The target is the large ribosomal subunit protein eL30 from Pyrobaculum calidifontis. Its site combines the N-terminal segment, a strand and the loop after it, and neighbouring helices. The binder is a 123-residue nanobody.

Target sequence: MIDIGRELQVAINTGKVIIGLRETKKSLLTGAPKLVIIAANAPRWAREDIEYYAKLAGVPIFTFPGSSIELGAAAKRPHKIMALAVVDPGQSEILKLVEHA

Starting nanobody: DVQLVESGGGLVQPGGSLRLSCAASGRTSSLKAMGWFRQAPGKEREFIGAIILKIDAIYYALSEKGRFTISRDNSKNTLYLQMNSLRPEDTAVYYCAATTNEMTSKAEDYDYWGQGTLVTVSS

The two are predicted to dock like this:
Amino acid sequence: MIDIGRELQVAINTGKVIIGLRETKKSLLTGAPKLVIIAANAPRWAREDIEYYAKLAGVPIFTFPGSSIELGAAAKRPHKIMALAVVDPGQSEILKLVEHA
Amino acid sequence: DVQLVESGGGLVQPGGSLRLSCAASGRTSSLKAMGWFRQAPGKEREFIGAIILKIDAIYYALSEKGRFTISRDNSKNTLYLQMNSLRPEDTAVYYCAATTNEMTSKAEDYDYWGQGTLVTVSS
């Protein structure tokens, strides 16, 4: 059983997480991310944009069940976060959020 | 035609603990998430937390301070809310909710609701 907020904190503290919509898209072009997390209230244009780059990179997407305000707070940042990329999960189990093969 | 039935509410002293149960029945295989909300007198319904059933991933409300824990019994389609260190401000009707759509923190996104169970915290 996974506490989403806690695992995000562990990934940020012990791994490598790229924060922000623009920075997430740029990171997808390098192939570094293993997971993208996008806020539930992301506008259609932003979600479609992220989906396009993530599909090209073969990177799964998880929709965070809260708004960009809530995602920012979960990441302990003073600003909204529309999207972030997990490059290195560190000691977290954050990658379990994506069911896959 | 999913039915949700909460139980476990009652009167408890401040600092006490209580475990709420929510039994789900009917066409539960289509459910993607279940969660807990509460509504204090004169207030809007407040999100407490929810679980994505397929992967057992839990999200708690930002206002939650670690006093409440969500869990479930896989064999019984039962969701639990463990409430510790209860305070008078926790007095509310507690609702179980479920959805066939993506898990969110918004009540309007939940398709099914229980009748609620009253929790009263007073000395």
């Amino acid at each position: 059983m996974i506490d989403i907020g806690r695992e995000l904190q562990v990934a940020i503290n012990t791994g490598k997480v790229i924060i922000g919509l623009r920075e997430t898209k740029k990171s997808l072009l390098t192939g570094a991310p293993k997971l993208v997390i996008i806020a539930a209230n992301a506008p259609r244009w932003a979600r479609e944009d992220i989906e396009y780059y993530a599909k090209l990179a073969g990177v799964p997407i998880f929709t965070f069940p809260g708004s960009s305000i809530e995602l920012g707070a979960a990441a302990k940042r003073p600003h909204k976060i529309m999207a972030l990329a997990v490059v290195d999960p560190g000691q977290s189990e954050i990658l379990k959020l994506v069911e896959h093969a | 035609d999913v039915q949700l039935v909460e139980s476990g509410g009652g009167l408890v002293q401040p600092g006490g603990s209580l475990r709420l149960s929510c039994a789900a029945s009917g066409r539960t295989s289509s459910l993607k998430a279940m969660g807990w909300f509460r509504q204090a007198p004169g207030k809007e319904r407040e999100f407490i937390g929810a679980i994505i059933l397929k992967i057992d991933a839990i999200y708690y409300a930002l206002s939650e301070k670690g006093r409440f824990t969500i869990s479930r019994d896989n064999s019984k389609n039962t969701l639990y809310l463990q409430m510790n260190s209860l305070r008078p401000e926790d007095t509310a009707v507690y609702y179980c909710a479920a959805t066939t759509n993506e898990m969110t923190s918004k009540a309007e996104d939940y398709d099914y609701w229980g009748q609620g169970t009253l929790v009263t915290v007073s000395s």

Numbering is sequential along each chain, not by an antibody scheme. Every structure and outcome here is a computed prediction, not a laboratory measurement.

Initially, Asp56 and Ile58 in the binder's CDR2 form backbone hydrogen bonds with the target's N-terminal segment. Binder Ile52, Ile55 and Ala57 rest against target Phe62, Leu97 and Ile4, respectively, while binder Tyr59 and CDR3 meet target Pro65. Each round mutates the parent sequence, meaning the best binder so far.

## Round 1: positions 58 and 106

The Ile58→Val + Lys106→Val variant's predicted affinity is maintained. Val58 keeps the backbone bonds to target Ile2 and Ile4 and touches target Asp3 as well as Met1. Position 106 has no steady contact either way. Elsewhere, two new hydrogen bonds may be offset by lost packing. The parent sequence stays.

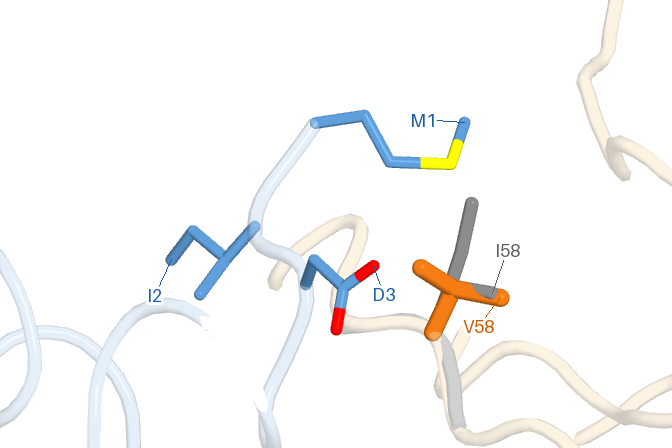
Ile58→Val beside target Met1, Ile2 and Asp3, with the old side chain gray, the new one orange and the target blue. The close-ups each come from a single predicted structure, whose polar contacts are dashed; only those that persist from model to model count as bonds in the text.

## Round 2: positions 57 and 59

After Ala57→Val + Tyr59→Trp, the nanobody is predicted to bind more loosely. Val57 adds target Leu97 to its Ile4 contact, and Trp59 spreads beyond target Phe64 and Pro65 to Ile4, Gly66 and Glu70. However, binder Ile52 and Ile55 lose target Phe62 and Leu97, suggesting that the added bulk displaces neighbouring hydrophobic contacts.

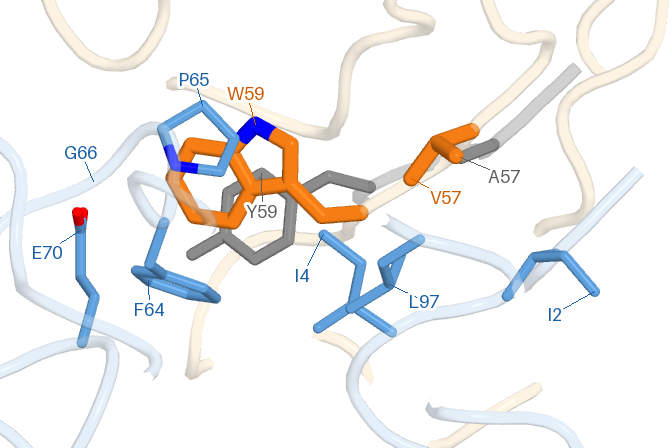
Ala57→Val + Tyr59→Trp near target Ile4, Phe64, Pro65 and Leu97.

## Round 3: positions 52, 57 and 104

In the Ile52→Met + Ala57→Tyr + Thr104→Val variant, predicted recognition is far poorer. No reliable pose emerges, so new contacts cannot be read. Tyrosine may be too large where alanine meets target Ile4, but no mutation is isolated.

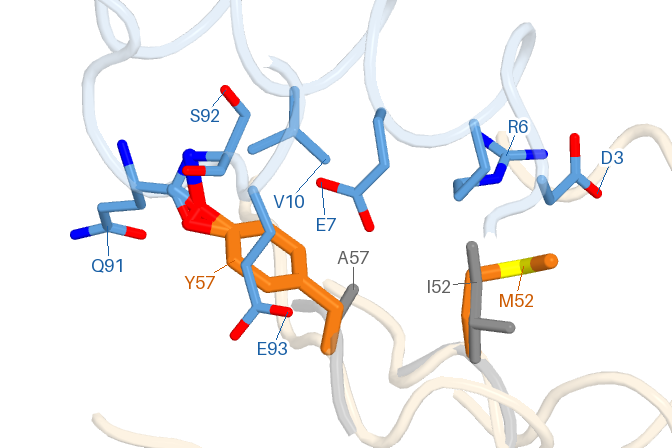
Ile52→Met + Ala57→Tyr near target Arg6, Glu7 and Glu93, with the old binder laid onto the new pose.

## Round 4: positions 55, 58 and 103

As modelled, the Ile55→Val + Ile58→Ala + Met103→Ile variant probably associates less readily than the parent sequence. The three positions keep their target partners, Leu97, Met1 and Pro65. Binder Lys54 gains target His100, while binder Asp56 stops packing against target Met1. Alanine may cover that methionine less well.

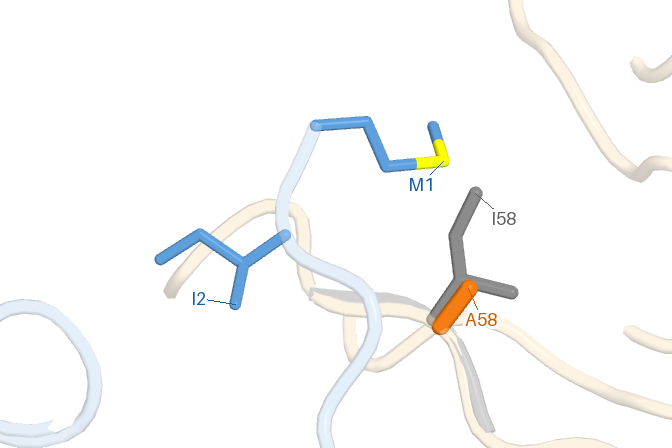
Ile58→Ala beside target Met1 and Ile2.

## Round 5: positions 57, 58 and 105

Ala57→Lys + Ile58→Tyr + Ser105→Val yields a far looser predicted binder, which cannot be placed with confidence. A charge beside hydrophobic target Ile4 and a ring beside target Met1 could both disturb the backbone pairing, though the cause is unresolved.

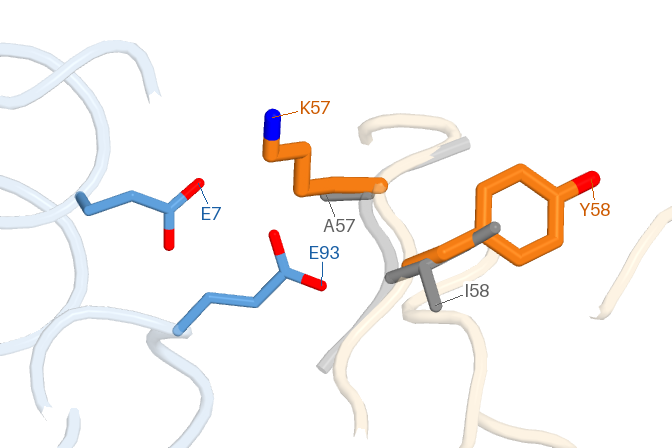
Ala57→Lys + Ile58→Tyr near target Glu7 and Glu93, with the old binder laid onto the new pose.

## Round 6: positions 55 and 58

With Ile55→Val + Ile58→Val, the predicted hold is tighter. Val55 trades packing against target Leu97 for light contact with target Ile2, Lys96, Leu97 and Glu99. Val58 again adds target Asp3, and binder Lys54 reaches target His100. Valine keeps isoleucine's branched shape with one carbon fewer, perhaps letting CDR2 settle better. This variant becomes the parent sequence.

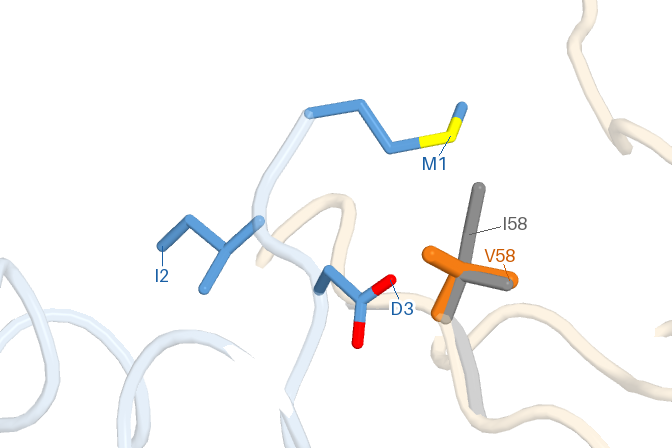
Ile58→Val beside target Met1, Ile2 and Asp3.

## Round 7: positions 54, 103 and 104

The Lys54→Arg + Met103→Leu + Thr104→Ser variant's computed affinity increases. Where Lys54 bonds to target His100, Arg54 hydrogen-bonds to the backbone of target Glu99. Leu103 still lies against target Pro65, and Ser104 still grazes it. Arginine's reach and multiple donors may suit the target's C-terminal backbone, but its contribution is not isolated. All three mutations carry forward.

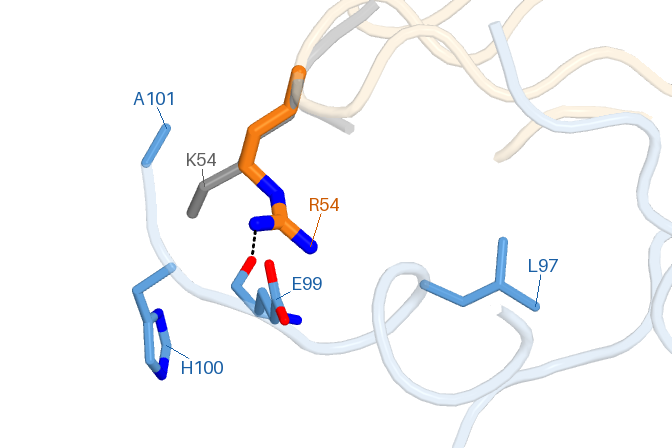
Lys54→Arg near target Leu97, Glu99, His100 and Ala101.

## Round 8: positions 54, 55 and 58

After Arg54→Lys + Val55→Ile + Val58→Ala, binding is expected to loosen. Lys54 loses the bond to target Glu99, and Ala58 loses target Asp3 while keeping its backbone bonds. Ile55 regains packing against target Leu97, apparently without compensating.

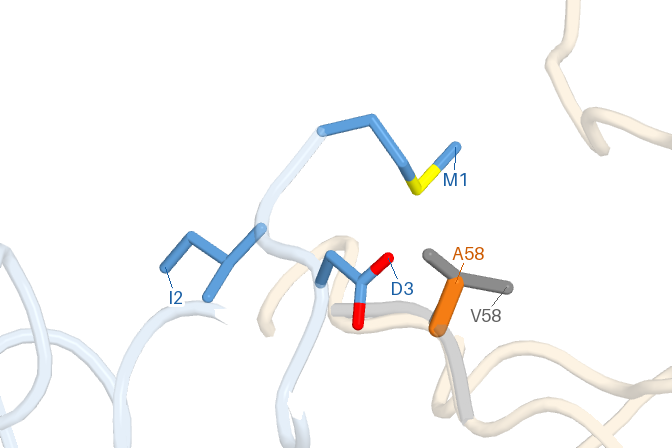
Val58→Ala beside target Met1, Ile2 and Asp3.

## Round 9: positions 54, 55 and 105

In the Arg54→Lys + Val55→Ile + Ser105→Asn variant, predicted recognition is intact. The bond to target Glu99 disappears again, and Asn105 exchanges the backbone bond to target Pro65 for a hydrogen bond to target Glu70. Comparison with round 8 suggests that keeping Val58, gaining Asn105, or both help. The parent sequence stays.

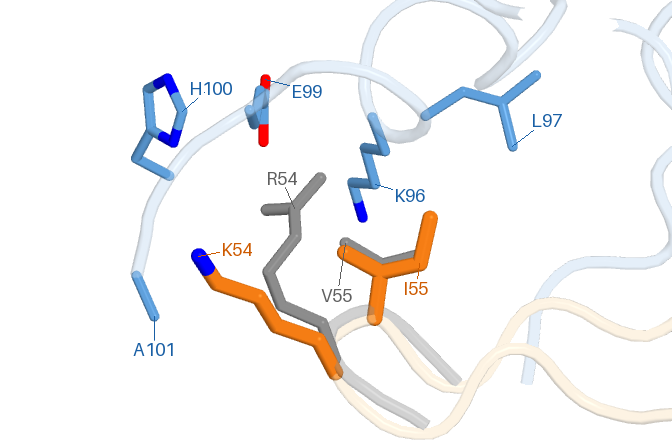
Arg54→Lys + Val55→Ile near target Leu97, Glu99 and His100.

## Round 10: positions 56, 58 and 59

The Asp56→Tyr + Val58→Met + Tyr59→Phe variant is predicted to associate far less readily, and has no dependable pose. The replaced residues pair with the target's N-terminal backbone and cover target Phe64 and Pro65. Altering them together may unseat the centre of the interface.

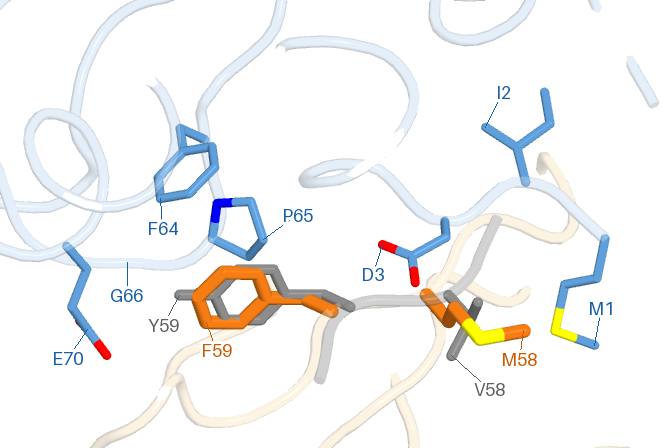
Val58→Met + Tyr59→Phe with target Met1, Asp3, Phe64 and Pro65.

## Round 11: positions 55, 58 and 103

Val55→Ile + Val58→Ala + Leu103→Met yields a looser predicted binder. Ile55 and Met103 contact target Leu97 and Pro65, but Ala58 again gives up target Asp3. Binder Leu62 also leaves target Ala73, and binder Lys65 approaches target Lys76, where like charges may repel.

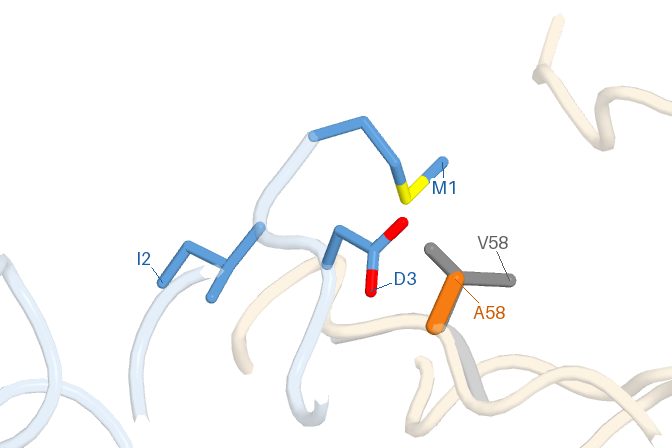
Val58→Ala near target Met1, Ile2 and Asp3.

## Round 12: positions 51 and 58

With Ile51→Val + Val58→Phe, the modelled hold is looser. The shorter Val51 loses steady contact with target Met1. Phe58 keeps that methionine and the backbone bonds but loses target Asp3, so a larger side chain need not touch more of the target. Either loss could matter.

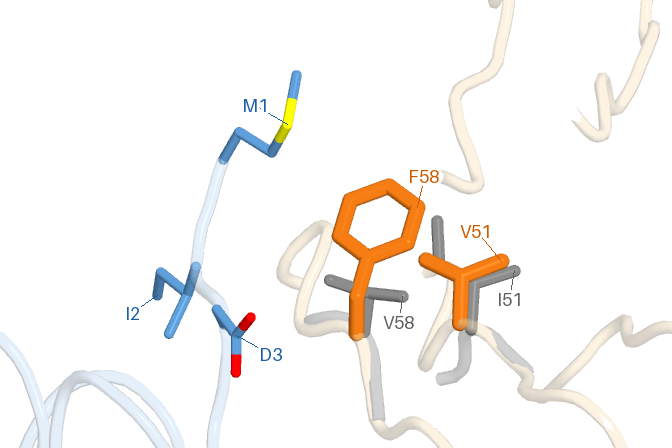
Ile51→Val + Val58→Phe beside target Met1, Ile2 and Asp3.

## Round 13: positions 54, 58 and 103

The Arg54→Lys + Val58→Ile + Leu103→Ile variant's predicted affinity is maintained. Lys54 only brushes target Glu99 and Ile58 loses target Asp3, while Ile103 keeps target Pro65 and binder Asp56 regains target Met1. Neither Arg54 nor Val58 seems indispensable, but the parent sequence stays.

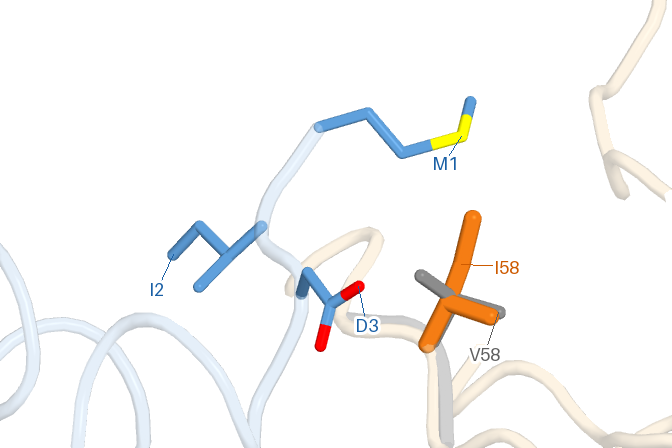
Val58→Ile beside target Met1, Ile2 and Asp3.

## Round 14: positions 55 and 104

After Val55→Ile + Ser104→Thr, the nanobody is expected to bind more loosely. Ile55 settles against target Leu97, Thr104 skims target Pro65 as serine does, and binder Tyr59 gains target Ile4. These contacts do not explain the decline.

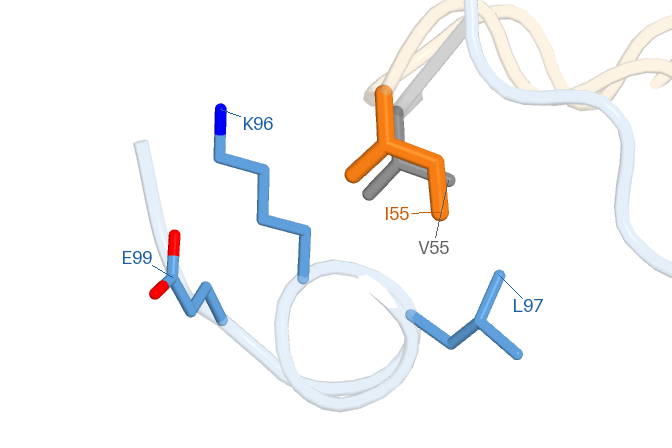
Val55→Ile near target Lys96, Leu97 and Glu99.

## Round 15: positions 103, 105 and 109

In the Leu103→Ile + Ser105→Thr + Asp109→Asn variant, predicted recognition is better. Thr105 keeps the backbone bond to target Pro65 and adds packing there, plausibly through its extra methyl group. Ile103 stays on the same proline, and binder Tyr59 gains target Ile4. Position 109 has no steady contact, although removing its charge could matter indirectly. All three mutations are kept.

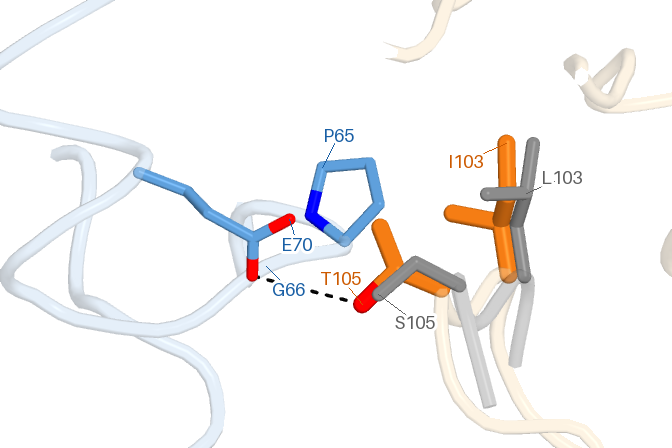
Leu103→Ile + Ser105→Thr near target Pro65, Gly66 and Glu70.

## What this target wants

The best design comes from round 15 and is predicted to bind far better than the start. It carries Lys54→Arg + Ile55→Val + Ile58→Val + Met103→Ile + Thr104→Ser + Ser105→Thr + Asp109→Asn.

Final nanobody: DVQLVESGGGLVQPGGSLRLSCAASGRTSSLKAMGWFRQAPGKEREFIGAIILRVDAVYYALSEKGRFTISRDNSKNTLYLQMNSLRPEDTAVYYCAATTNEISTKAENYDYWGQGTLVTVSS

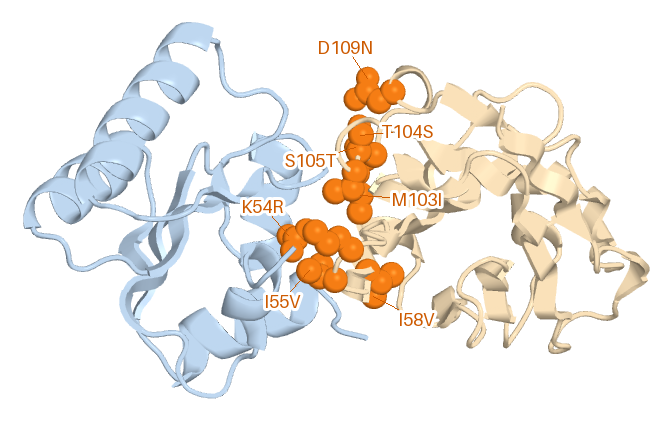
The final complex, with the target pale blue, the binder pale orange and side chains that differ from the start as orange spheres.

The predictions favor backbone pairing of binder positions 56 and 58 with target Ile2 and Ile4, supported by compact side chains: alanine at 57 and valine or isoleucine at 58. Around this core, binder Ile51 and Ile52 cover target Met1 and Phe62, and binder Tyr59 spans target Ile4, Phe64 and Pro65.

At the edges, they favor binder Arg54 bonding to the target's C-terminal backbone, valine at 55, and an aliphatic residue at 103 with threonine at 105 against target Pro65. These preferences are inferred from combined mutations.

The predictions disfavor variants that enlarge binder position 57, shrink 58 to alanine, or put methionine or an aromatic ring at 58. Modest adjustments that preserve the backbone pairing fare better than added bulk.